Side-chain replacements in a minibinder against a DUF4468 protein

The target was a DUF4468 domain-containing protein from Chitinophagaceae, possibly a single domain of it. Its site was a surface of strands and loops with a small helical stretch, faced by a 68-residue, two-helix minibinder. All structures and binding outcomes here were computed, and none came from an assay.

Target sequence: MKKASVYIAILFGMLPLFMSAQTDTKGSVITASNEVLEGTIKDQLQKKGNILFTNASGNKKLYSPAELSEFSINGIRYVSYANDFYKVVTTGSKAILYIRVTDNSGKLLYNGAEMVTVSTAEGKSGDYYLQLKTDAQLNWLSKKNFNDVIINLCADCSAVISNIKSGQFDYTQVTKLIEQYNNCQ

Starting binder sequence: MEHESIEDIIMRIFRVRPNIEVFMKAKEKMEKKGNDKAAKKLQKLISIHQAQKERLKIMLAERRREEQ

A model of the two together, with the target as the first chain:
Amino acid sequence: MKKASVYIAILFGMLPLFMSAQTDTKGSVITASNEVLEGTIKDQLQKKGNILFTNASGNKKLYSPAELSEFSINGIRYVSYANDFYKVVTTGSKAILYIRVTDNSGKLLYNGAEMVTVSTAEGKSGDYYLQLKTDAQLNWLSKKNFNDVIINLCADCSAVISNIKSGQFDYTQVTKLIEQYNNCQ
Amino acid sequence: MEHESIEDIIMRIFRVRPNIEVFMKAKEKMEKKGNDKAAKKLQKLISIHQAQKERLKIMLAERRREEQ
Repeated sequence: MKKASVYIAILFGMLPLFMSAQTDTKGSVITASNEVLEGTIKDQLQKKGNILFTNASGNKKLYSPAELSEFSINGIRYVSYANDFYKVVTTGSKAILYIRVTDNSGKLLYNGAEMVTVSTAEGKSGDYYLQLKTDAQLNWLSKKNFNDVIINLCADCSAVISNIKSGQFDYTQVTKLIEQYNNCQ
Repeated sequence: MEHESIEDIIMRIFRVRPNIEVFMKAKEKMEKKGNDKAAKKLQKLISIHQAQKERLKIMLAERRREEQ
């Protein structure tokens, strides 16, 4: 019966350690003080509305939207707007499409010892927002308002307007629509 | 963020005002409650973002000169 013992030991020695690796991802931040810092970023957006930045020396700092202009993870850009973070989905010559990735309404500010109610943009985490490159406003896109907002903001592109009015593009295809708008002559 | 285009600087300038507006509304609310500690912290954030806007305007002017 010694063969069974050797088999068990070999199987134990050959099993790889399948760990759930919590890897901090290479990234950078631009602070509200206009400092550009390189390091690693742990994504805490959904649960905490912030990120954990670690510099080369191993020093850690939490950054909320109040402390950053933007950050990036693996070339994906995130911007601060009205006390939330927004992921850049697509950008081009005319417009930028974002997805909101935090919901910081009513959360304490960084370094806050006291509850501070902070108003954020209309909508919620997971919603799309459209910004024209001539305008500071991120325009909330909902299923209800989608057609009206696109018709109003993208009126200079007849192809986009035609696709909206014909029903060829709907809310589920917003990224393709904005890519078309950015290529419109 | 290897280098910033003129468009990137302009987009950052555009985002500063909405951040300031959020903090100003929060500060007004804390002042009405008599919460001076929170109001002072919010004023510091407002001042940081106001200074950021001015630095970005300088950066924009410098980048435009470099591209002439």

Every replacement was made in the binder and compared with the working design, meaning the best so far, initially the starting sequence.

1. Phe14Met/Phe23Lys changed the first helix, where Phe14 lay against target Thr134, Asp135 and Ala136, and Phe23 against target Ala66 and Asn83. The variant was a poorer predicted binder and was dropped. Met14 lost Thr134, while Lys23 only grazed the target. Either loss of aromatic packing could have been responsible.

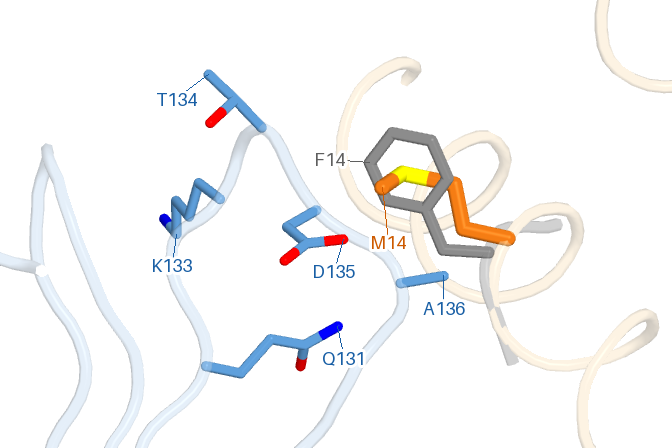
Phe14Met near target Thr134, Asp135 and Ala136, with the old side chain gray, the new one orange and target residues blue. In every panel, a dashed line is a polar contact in that particular model; the text follows the consensus of the predictions, so the two can differ.

2. Phe14Asn alone replaced the ring covering that same target loop. Predicted affinity decreased. Asn14 reached only Ala136, and binder Glu7 lost its salt bridge to target Lys133. A short amide probably covered the loop less well.

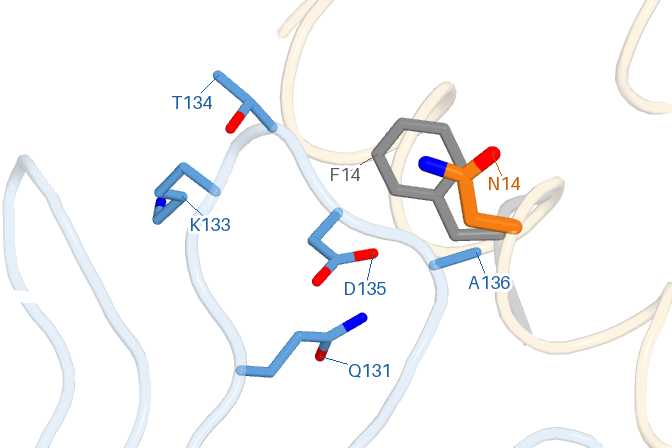
Phe14Asn beside target Lys133, Thr134, Asp135 and Ala136.

3. Arg15Thr/Phe23Leu exchanged an arginine that paired with target Glu70 and touched Val79, along with the ring on target Ala66 and Asn83. The calculation strongly disfavored the pair. Thr15 met only target Tyr81, and Leu23 scarcely reached Ala66. The salt bridge had apparently been lost without enough new packing to compensate.

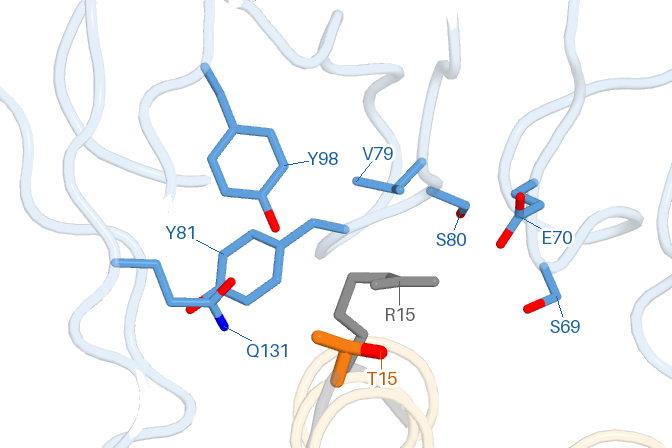
Arg15Thr with target Glu70, Val79 and Tyr81.

4. Met11Phe altered a first-helix residue resting on target Ile96 and Lys133. This was a better predicted binder and became the working design. Phe11 kept those partners and added target Gln131, while binder Arg15 gained hydrogen bonds to target Ser69. The broad, rigid ring likely filled this patch better than flexible methionine.

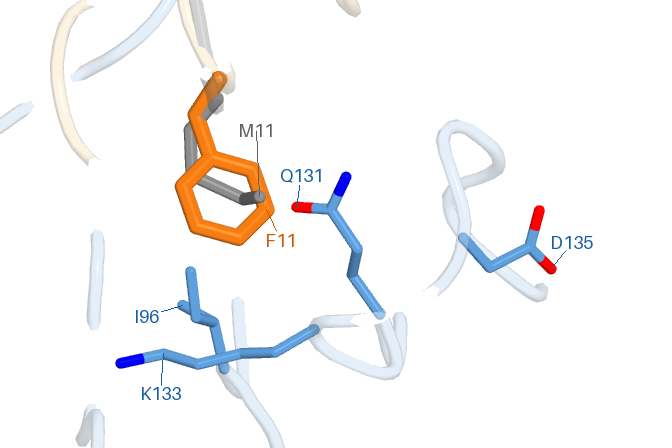
Met11Phe among target Ile96, Gln131 and Lys133.

5. Asp8Gln/Asn19Leu came next. Asp8 hardly reached target Arg77, whereas Asn19 hydrogen-bonded to target Ser80 and the backbone of Ala82 and Asn83. The design ranked far worse. Gln8 found no lasting partner, and Leu19 leaned on target Ala66 and Asn83. Leucine's inability to make side-chain hydrogen bonds was the likelier cause, though it was not isolated.

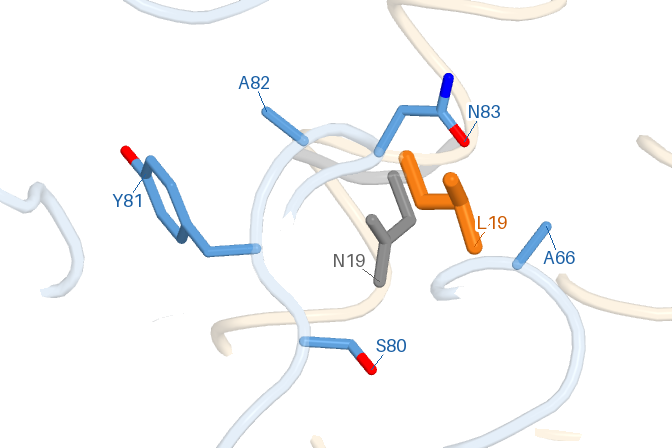
Asn19Leu near target Ala66, Ser80, Ala82 and Asn83.

6. Arg15Trp/Leu42Ile involved both helices. Arg15 bonded to target Ser69, Glu70 and Ser80, and Leu42 touched target Leu109. By the model, the variant was much less likely to bind. Trp15 retained only target Val79, Ile42 shifted to target Val116, and binder Asn19 lost its bond to Ser80. The bulky indole may have fitted poorly while sacrificing arginine's polar contacts.

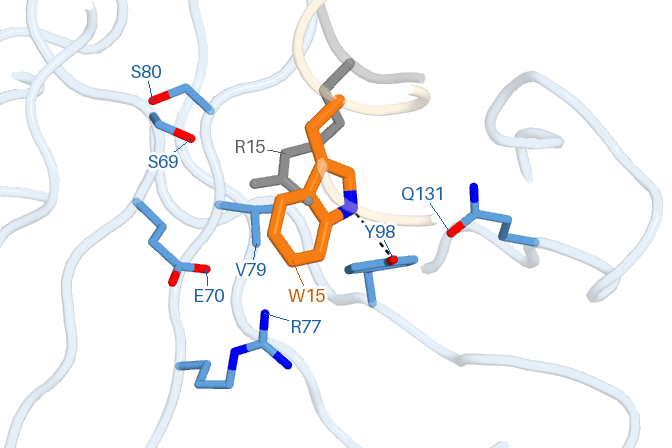
Arg15Trp with target Ser69, Glu70, Val79 and Ser80.

7. Arg12Gln/Arg55Tyr removed a positive charge from each helix. Arg12 lay on target Ile30 and hydrogen-bonded to Asn34, while Arg55 skimmed target Ser33 and Asn34. Predicted affinity decreased sharply. Tyr55 settled on Asn34, but Gln12 only brushed target Ser69 and Glu70, and binder Arg15 lost its bonds to Ser69. Arginine's reach and charge at position 12 may have been missed.

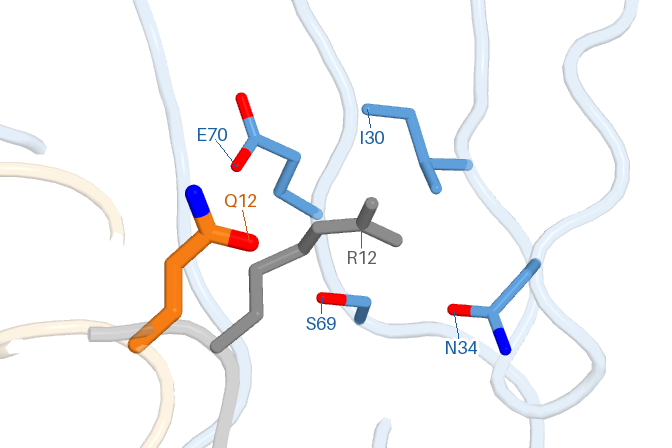
Arg12Gln near target Ile30, Asn34, Ser69 and Glu70.

8. Met1Leu changed the binder's first residue, which had no stable partner in the working design. The ranking was essentially unchanged, and Met1 stayed. Leu1 touched target Ile30, but a contact from a presumably mobile terminus seemed to add little.

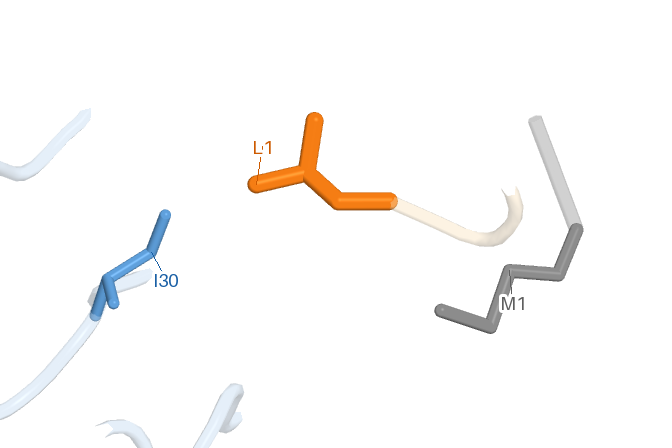
Met1Leu beside target Ile30, with the old binder laid onto the new pose.

9. Phe14Gly/Arg15Leu replaced the ring on target Asp135 and Ala136 and the arginine bonded to target Ser69, Glu70 and Ser80. The calculation favored the pair, and both were carried forward. Leu15 nestled against target Val79, Tyr81 and Leu138, Gly14 made only faint contacts, and binder Phe11 gained target Ala95, Leu132 and a backbone hydrogen bond to Gln131. Removing the ring may have let the helix sit closer, with leucine's nonpolar packing outweighing the lost salt bridge. Neither replacement could be credited alone.

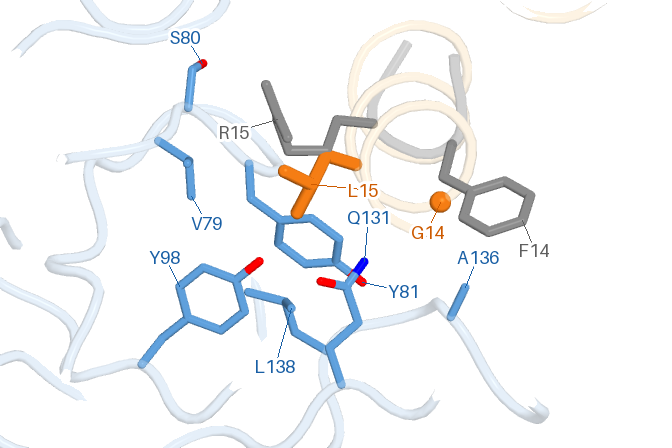
Phe14Gly/Arg15Leu with target Val79, Tyr81, Gln131, Ala136 and Leu138.

10. Gly14Asn put a side chain where glycine lightly touched target Tyr81, Gln131, Ala136 and Gln137. The result was a far poorer predicted binder. Asn14 hydrogen-bonded to the backbone of target Asp135, but binder Leu15 lost target Leu138. This suggested that the new packing needed free space at position 14.

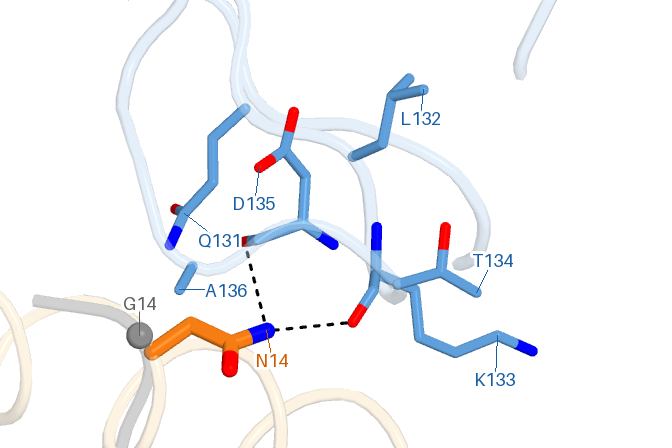
Gly14Asn beside target Gln131, Asp135 and Ala136.

11. Asn19Asp/Leu45His changed an amide bonded to the backbone of target Ala82 and a second-helix leucine on target Ala66. It ranked worse. Asp19 kept the backbone bond and touched target Tyr81, His45 added a hydrogen bond to target Tyr110, and binder His49 lost target Ala32. The contacts did not clearly explain the decline.

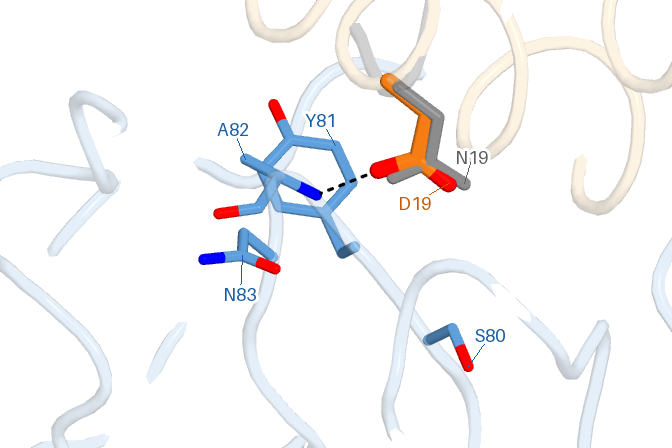
Asn19Asp with target Ser80, Tyr81, Ala82 and Asn83.

12. Pro18Gly/Phe23Tyr altered a mid-helix proline against target Tyr81 and the ring on target Ala66 and Val118. Predicted affinity increased, making this the working design. Tyr23 hydrogen-bonded to target Asn83 and the backbone of Ala66. Gly18 made little contact, but binder Asn19 now rested on Tyr81, and binder Arg12 formed a salt bridge with target Glu70 despite nearby target Arg77. The added hydroxyl, the room left by proline, or both could have helped.

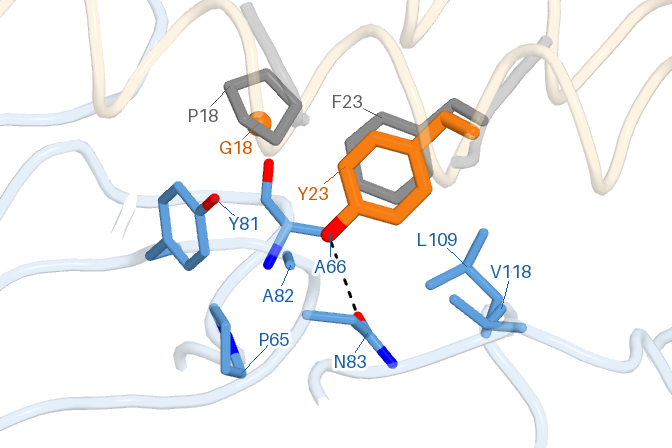
Pro18Gly/Phe23Tyr among target Ala66, Tyr81, Asn83 and Val118.

13. Tyr23Leu removed the ring and hydroxyl engaging target Ala66 and Asn83. The calculation rated it about the same, and Tyr23 was retained. Leu23 barely reached Ala66, so the tyrosine's hydrogen bonds appeared dispensable. That pointed toward Gly18 in trial 12 and Thr15 in trial 3 as the more influential replacements, without proving either.

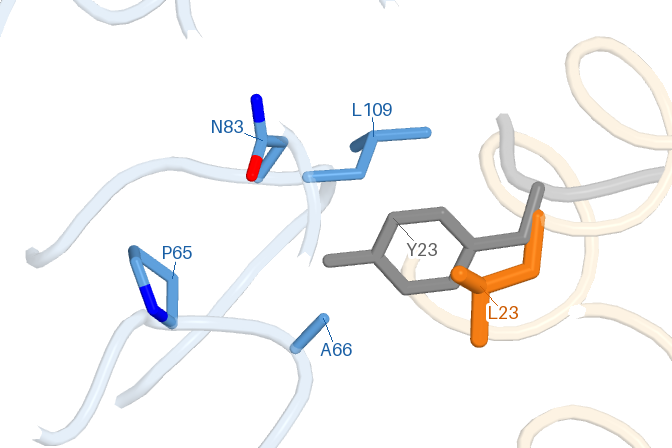
Tyr23Leu near target Ala66 and Asn83.

14. Arg12Leu/Asn19Val replaced the partner of target Glu70 and the amide bonded to target Ser80 and Ala82. The design was far less likely to bind, by the model. No reliable bound arrangement emerged, so new contacts could not be assigned. Removing both polar anchors was a plausible cause.

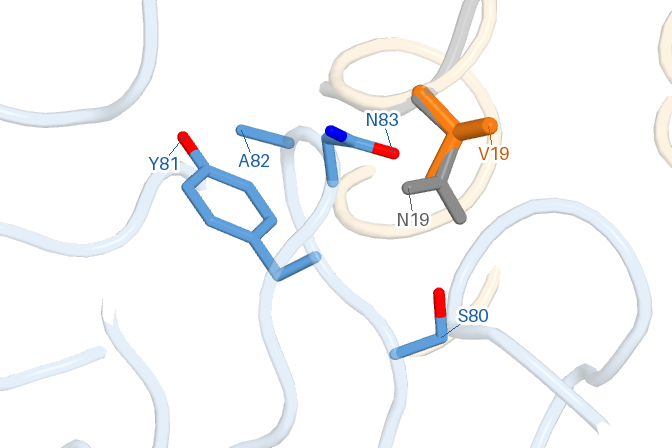
Asn19Val with target Ser80, Tyr81, Ala82 and Asn83, the variant laid onto the earlier design's pose.

15. Leu45His alone changed the leucine on target Ala66. It was disfavored by the calculation. His45 kept Ala66 and added target Leu109, but binder Arg12 lost its salt bridge to target Glu70. A polar ring probably suited this nonpolar patch less well, which might also have accounted for trial 11.

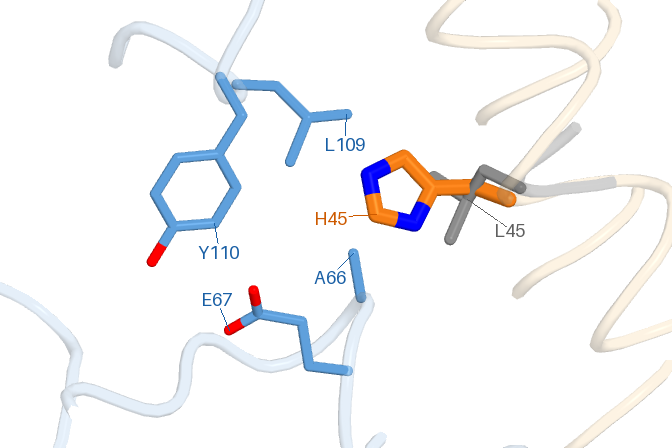
Leu45His beside target Ala66, Leu109 and Tyr110.

16. Leu15Arg/Asn19Gln replaced the leucine on target Val79, Tyr81 and Leu138 and lengthened the amide bonded to target Ser80 and Ala82. Predicted affinity decreased greatly. Arg15 took over target Glu70 from binder Arg12 and bonded to target Tyr98, but sat near the positive target Arg77. Gln19 touched Tyr81 without hydrogen bonding. Charge repulsion and an overlong amide may both have contributed.

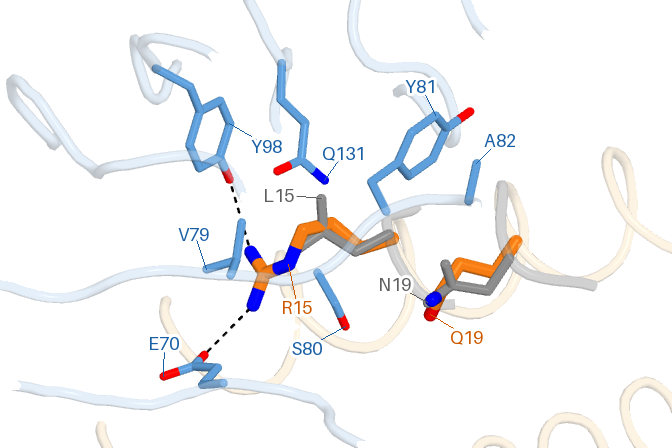
Leu15Arg/Asn19Gln with target Glu70, Val79, Ser80, Tyr81, Ala82 and Tyr98.

The best design came from trial 12 and carried Met11Phe/Phe14Gly/Arg15Leu/Pro18Gly/Phe23Tyr. It was a far better predicted binder than the start, with a confidently modelled interface.

Final binder sequence: MEHESIEDIIFRIGLVRGNIEVYMKAKEKMEKKGNDKAAKKLQKLISIHQAQKERLKIMLAERRREEQ

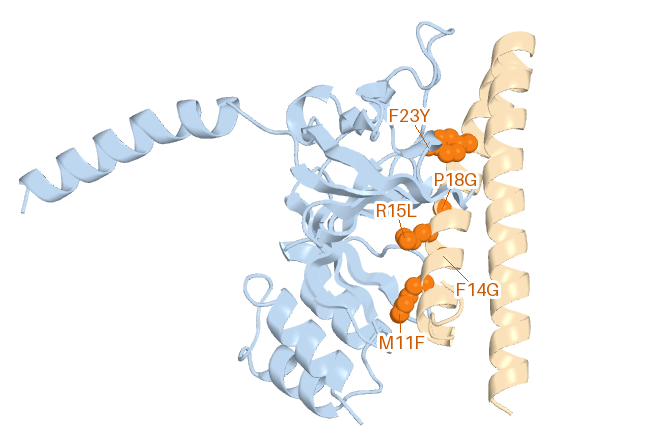
The final complex, with the target pale blue, the binder pale orange and side chains that differ from the start as orange spheres.

The predictions favored an interface carried mainly by the binder's first helix. They preferred an aromatic ring at position 11 against target Ile96, Gln131 and Lys133, and leucine at 15 against target Val79, Tyr81 and Leu138, paired with glycine at 14. Glycine at 18 was favored together with tyrosine at 23, although leucine served about equally at 23. On the second helix, nonpolar Leu45 suited target Ala66.

The calculation also favored keeping Arg12 near target Glu70 and the short amide of Asn19 at target Ser80 and Ala82, though these were only ever replaced alongside other residues. It argued against asparagine at 14 and histidine at 45 and, less directly, against threonine or tryptophan at 15 and nonpolar or longer side chains at 19. Added hydrogen bonds did not reliably improve predicted binding, especially when nearby packing was lost.